The starting design was a 90-residue helical minibinder that laid its third and fourth helices against a SnoaL-like domain-containing protein. Every structure here was computed, and every verdict on binding came from a prediction about the interface, not a measurement.

Target: MSKNLETAKQFYEACETGKGWEVCKQYCHPDATFSAQAGALDGISTVEGYTEWMKNLLTPIPDGHYELLFLAEDEDRNSVAACAVFHGTQTGPGGPVPPTGKTAAADYAYLMVFEGDLIKNMTKIWNDMITLQQIGWA

Starting binder: MYERLRKMTKTELIAFLEDLREQVRRVLAADPGDEDSQFMLAVLTYNIAELKAMPPEVDDLSEVEGPEQFRLNMLRSQVASYIRLMAARQ

Predicted structure:
Amino acid sequence: MSKNLETAKQFYEACETGKGWEVCKQYCHPDATFSAQAGALDGISTVEGYTEWMKNLLTPIPDGHYELLFLAEDEDRNSVAACAVFHGTQTGPGGPVPPTGKTAAADYAYLMVFEGDLIKNMTKIWNDMITLQQIGWA
Amino acid sequence: MYERLRKMTKTELIAFLEDLREQVRRVLAADPGDEDSQFMLAVLTYNIAELKAMPPEVDDLSEVEGPEQFRLNMLRSQVASYIRLMAARQ
């Protein structure tokens, strides 16, 4: 496994288990940028912000967990894609409505671009509206 | 719209959401089966109550803790999306 694949896998595992920026920052440039075409992620423009968003998601969805499908690398572009499914049920407070008891299974990908050995940019590909409908937040 | 909502104080946000809730009620009076408006009414009712339950000295919402900020950002996103949807339906 290449160094960038190993770093991407470690970042992915820390981020998706809600370790937050305090842990995730070791894999990233401090100014790493983030984007997604998802309204649920409005206002988030840094990897730091996204890792904190993901950490906070586990309050309303305390059983939140992921199923990593695969990683793929484009060495010429210093890039790694991680493809996964997120699973969880809103049984906790802290969502936009009281606990729904509904379950989501959310397909998504992280597109990570490296500068040197660290993540410089990440894009999340995710159909947020479908996930929000599944969990009872739309 | 999302950025406008993010800049509001608690007092401003409550007033905005209360006004929106009255607009949603009028939509539902004309079309009781509108599921988007039914859901938005539930969101607004819950979150207005939650905002009013916050300590009275808290008015600058940029100061709230991460879990509460997450909830507020989800609320802002849902409200912005609803407003876009209603504008598109005219």

From helix 3, binder F39, Y46 and N47 met the target loops at P96–P98 and G136–A138. Helix 4 set F70 against the target helix bearing W53, N56 and L57, while R71, M74, S77 and Q78 reached nearby loops. Binder Y2 contacted target D42.

Step 1 combined Y46R, G66S and R71V, and predicted affinity was far lower than for the start, which remained the parent, the best design so far. Serine added a hydrogen bond to target N56, but arginine lost the tyrosine's packing on target P96, and valine only grazed target G94 and G95. Binder N47 and Q78 also let go of P96, suggesting a loosened hold on that loop.

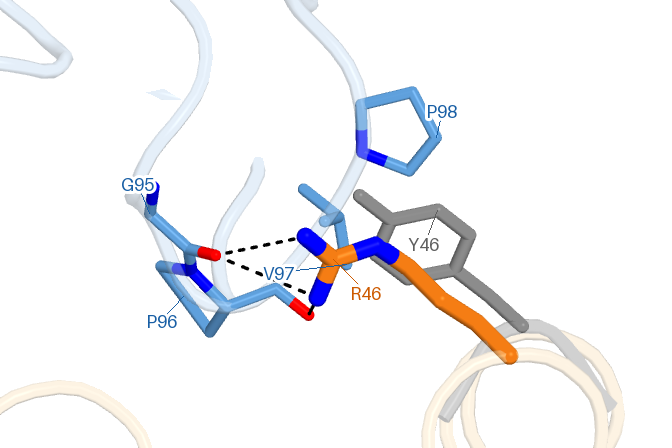
Y46R beside target G95–P98, with the old side chain gray, the new one orange and target residues blue. These views use one predicted model apiece and draw its polar contacts as dashes; the description keeps to bonds found in a majority of the models.

In step 2, F39T, S77A and S81D together underperformed the parent in silico. Threonine kept only target A138 of the ring's partners, alanine gave up a hydrogen bond to the target's G39 backbone, and aspartate reached target M129. This step alone could not apportion the blame.

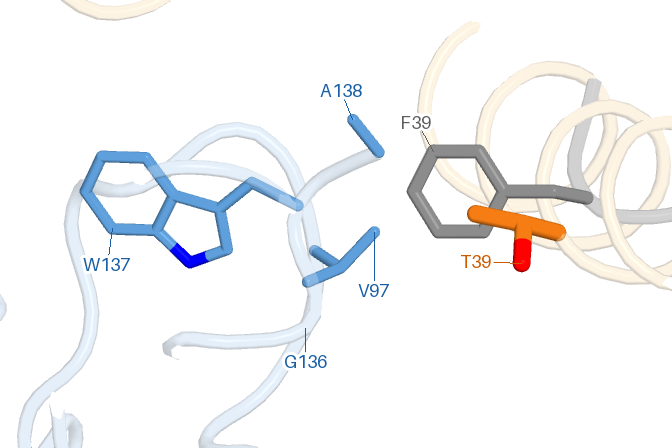
F39T with target V97 and G136–A138.

Step 3 tried Y46V alone and gave a much lower predicted affinity. Tyrosine had lain across target P96, V97 and P98, whereas valine scarcely reached P98. Aromatic rings stack well on prolines, and a short branched side chain probably could not replace that surface.

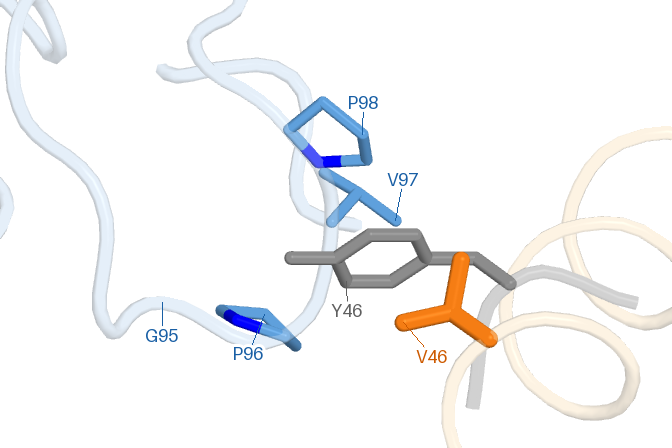
Y46V next to target G95–P98.

Q78L, in step 4, outperformed the start in silico and became the parent. This helix 4 position kept its packing on target P96 and lost a hydrogen bond to the target's W137 backbone. Burying an amide means stripping away water, so leucine may have suited these nonpolar surroundings better.

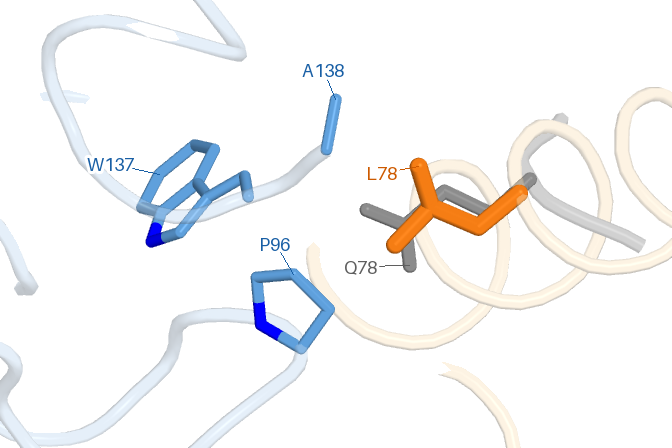
Q78L among target P96, W137 and A138.

Step 5 made M74Y, and predicted affinity fell sharply. Tyrosine retained methionine's contacts with target A40, P96 and W137, adding L132 and a hydrogen bond to the W137 backbone. However, binder F70 lost W137, so the rigid ring may have disturbed the packing around it.

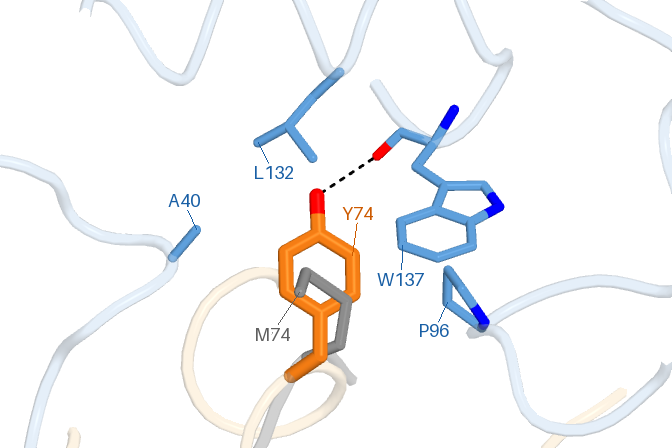
M74Y amid target A40, P96, L132 and W137.

With R71A in step 6, predicted affinity was about unchanged, and the parent was kept. Arginine had rested on target G94 and G95, which alanine hardly touched. That contact apparently contributed little.

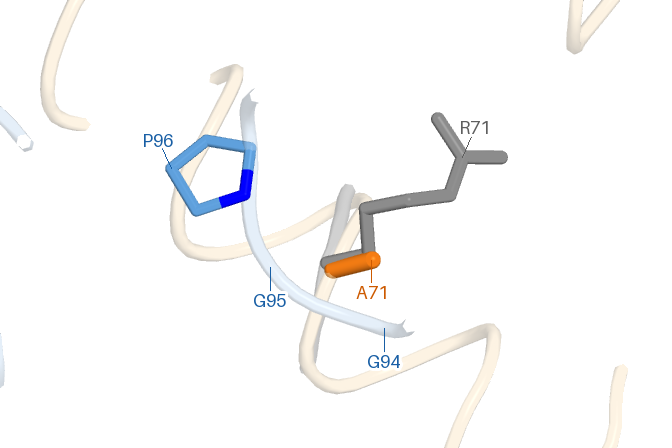
R71A opposite target G94–P96.

Step 7 took F39T by itself, which outperformed the parent in silico and was carried forward. Threonine kept target A138 and shed V97, G136 and W137. Binder V43 now packed on V97, although F70 lost W137. Removing the ring may have let helix 3 settle better, and the result pointed to S77A or S81D as the liability in step 2.

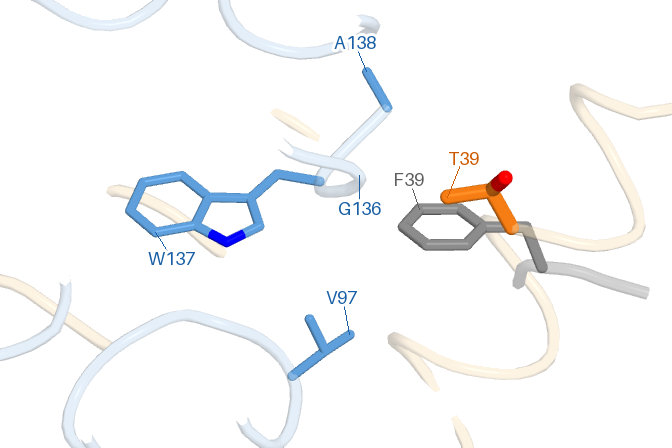
F39T alongside target V97, G136, W137 and A138.

G66N, step 8, came out level with the parent in silico and was not kept. Asparagine in this binder loop packed against target N56, which glycine had only brushed, but the added contact brought no evident benefit.

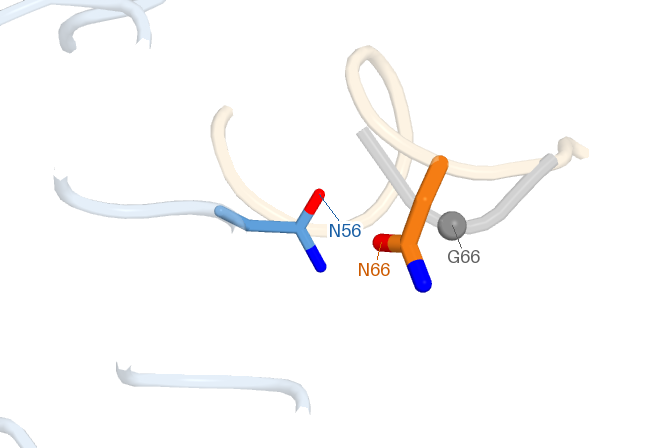
G66N near target N56.

Step 9 introduced D36L on helix 3; predicted affinity hardly moved, and aspartate stayed. A glancing contact with target Q133 became one with A138. Despite some shifts at binder T39 and M74, the position seemed too peripheral to matter much.

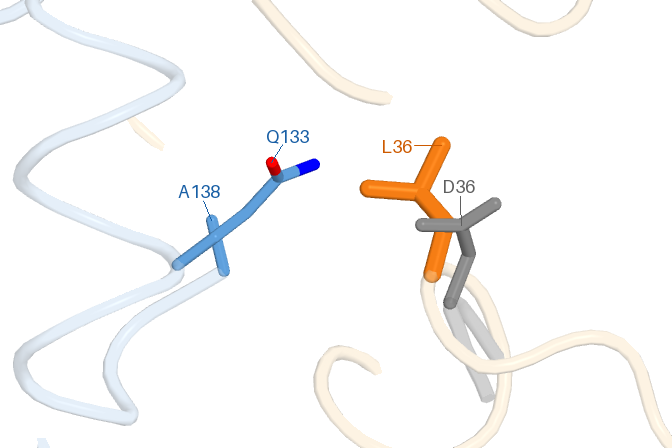
D36L with target Q133 and A138.

Step 10 brought V43F, N47V and L78W, and underperformed by a wide margin in silico. Both new rings touched target P96 and V97, but valine could not make asparagine's hydrogen bond to the P96 backbone. Binder Y46 also lost P96, and T39 lost target A138. The added bulk may have displaced more useful contacts.

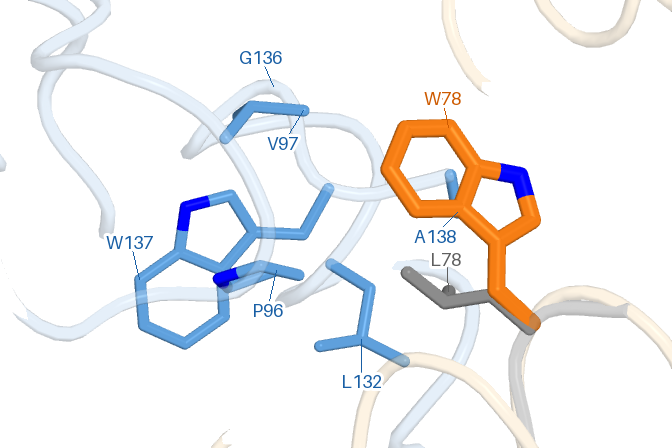
L78W among target P96, V97, L132 and G136–A138.

After F70M in step 11, predicted affinity was far lower. Phenylalanine had covered target W53, N56 and L57, while methionine reached only N56. Both are hydrophobic, so this target helix probably favored the broad, flat shape of the ring.

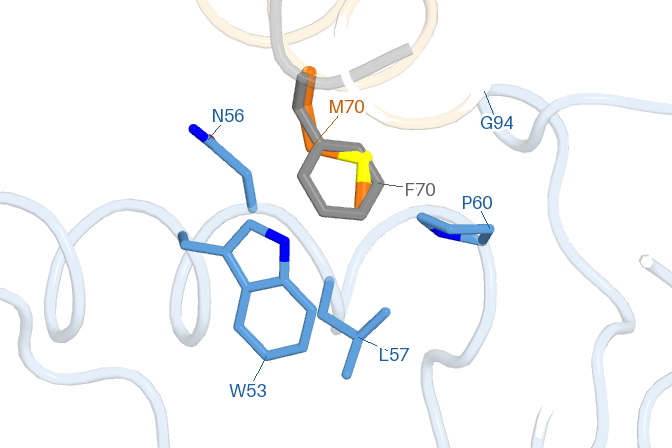
F70M facing target W53, N56, L57, P60 and G94.

Step 12 combined Y2Q, A42L and P67V, giving higher predicted affinity and a new parent. Glutamine moved a hydrogen bond from the backbone of target D42 to that of G39, and binder R6 gained a salt bridge with D42. Leucine packed on target V97 and valine on target T59 and G94, where their predecessors had made little contact. Binder F70 also regained target W137, and M74 reached target L132. No single mutation could be credited.

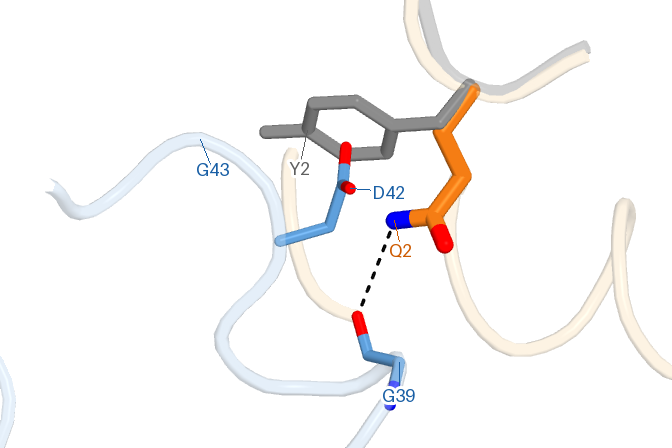
Y2Q beside target G39, D42 and G43.

N47F underperformed in silico in step 13. The ring packed on target P96 but could not donate asparagine's hydrogen bond to its backbone, and binder S77 lost its bonds to target G39 and A40. Extra nonpolar surface apparently did not repay those polar losses.

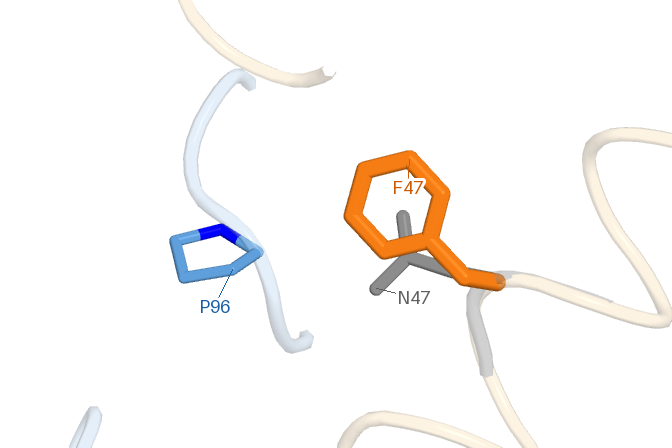
N47F against target P96.

Step 14 made Q2R, G66M and M74L, and predicted affinity dropped. Arginine added a salt bridge to target D42, while methionine at 66 stayed at the fringe of target N56. Leucine held target P96 and W137 but lost A40 and L132, and binder V67 and F70 lost contacts too. Poorer seating of helix 4 was a plausible cause, though no mutation was isolated.

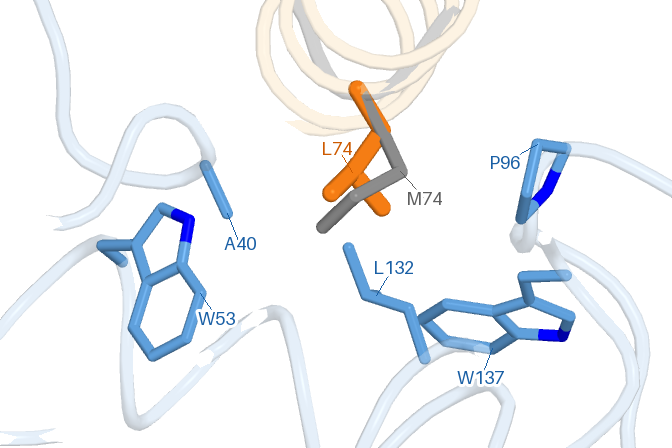
M74L with target A40, W53, P96, L132 and W137.

In step 15, T11S roughly matched the parent in silico and was set aside. Neither side chain at this helix 2 position made lasting contact with the target.

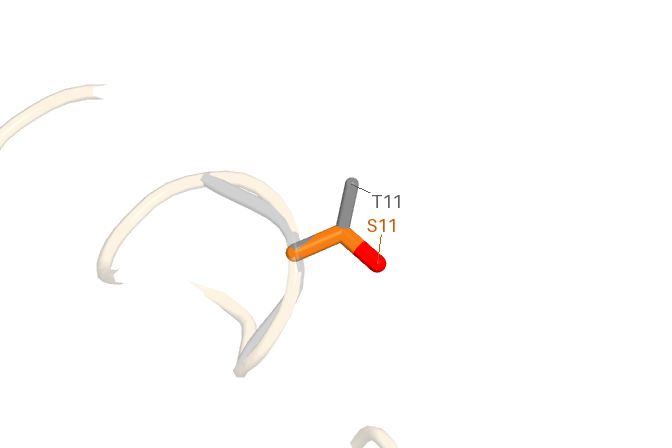
T11S, with no target residue near enough to draw.

V67Q, F70I and M74V made up step 16, which underperformed heavily in silico. Glutamine gained a hydrogen bond to target T59, but isoleucine lost target W137 and valine lost target A40. Binder L42 and V43 came off target V97, and S77 lost its bond to target G39. Smaller, beta-branched residues at 70 and 74 probably filled the site less well.

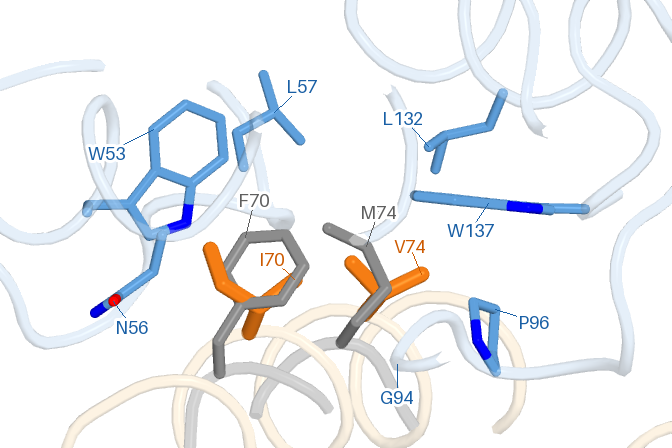
F70I and M74V with target W53, N56, L57, P96, L132 and W137.

Step 17, R71L, lowered predicted affinity. Leucine kept target G95 but not G94, while binder V67 lost target T59 and G94, and F70 lost target W137. Since alanine had been tolerated in an earlier parent, disruption by leucine seemed likelier than a need for arginine's charge.

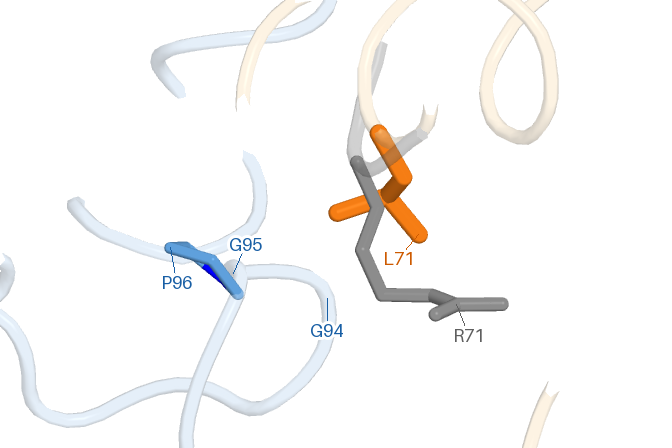
R71L beside target G94–P96.

Step 18 joined R6K, R71L and S77D, and predicted affinity was much lower. Lysine preserved the salt bridge with target D42, and the losses at binder V67 and F70 recurred. Aspartate gave up serine's hydrogen bonds to the backbone of target G39 and A40 and sat close to target D128, while binder E3 neared D42. Repulsion between these acids may have compounded the cost of R71L.

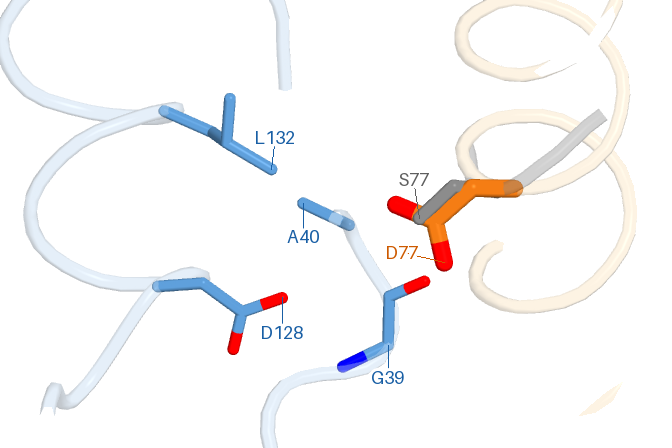
S77D among target G39, A40, D128 and L132.

In step 19, T39M, G66Q and L78V underperformed the parent in silico. Methionine added contact with target W137, and glutamine only skimmed target E52 and N56. Valine lost leucine's packing on target P96, W137 and A138, and binder L42 and V67 lost their contacts. An underfilled position 78 was one possible explanation.

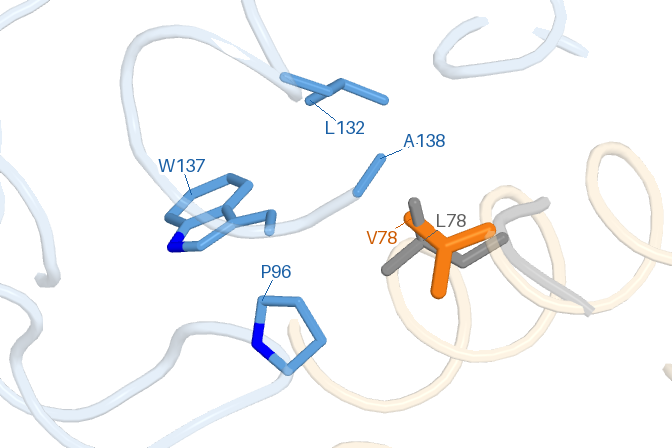
L78V near target P96, L132, W137 and A138.

The best design overall came from step 12. It carried Y2Q, F39T, A42L, P67V and Q78L, with a confidently modelled interface and a predicted affinity far higher than that of the start.

Final binder: MQERLRKMTKTELIAFLEDLREQVRRVLAADPGDEDSQTMLLVLTYNIAELKAMPPEVDDLSEVEGVEQFRLNMLRSLVASYIRLMAARQ

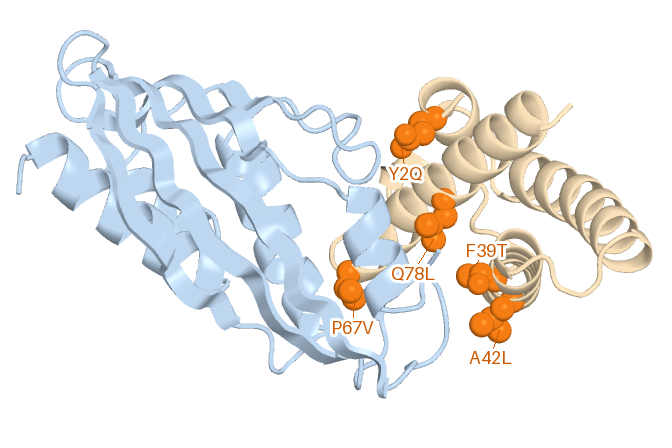
The final complex, with the target pale blue, the binder pale orange and side chains that differ from the start as orange spheres.

Against this target, the predictions favored well-fitted hydrophobic packing backed by hydrogen bonds to loop backbones. On the binder, that meant aromatic rings at Y46, over target P96–P98, and F70, against target W53 and L57, with a flexible methionine at 74 and a leucine at 78 by target P96 and W137. Threonine was preferred to phenylalanine at 39. Small, neutral donors suited 47 and 77, where they bonded to the backbone of target P96, G39 and A40. Binder Q2, L42 and V67 helped as a group, accompanied by a salt bridge from R6 to target D42.

The predictions argued against removing the rings at 46 and 70, putting rings at 47 or 74, or placing leucine at 71. Combined mutations also cast doubt on an acid near target D128 and on making 78 smaller or much larger. Extra contacts at one position were generally a poor trade when its neighbors lost theirs.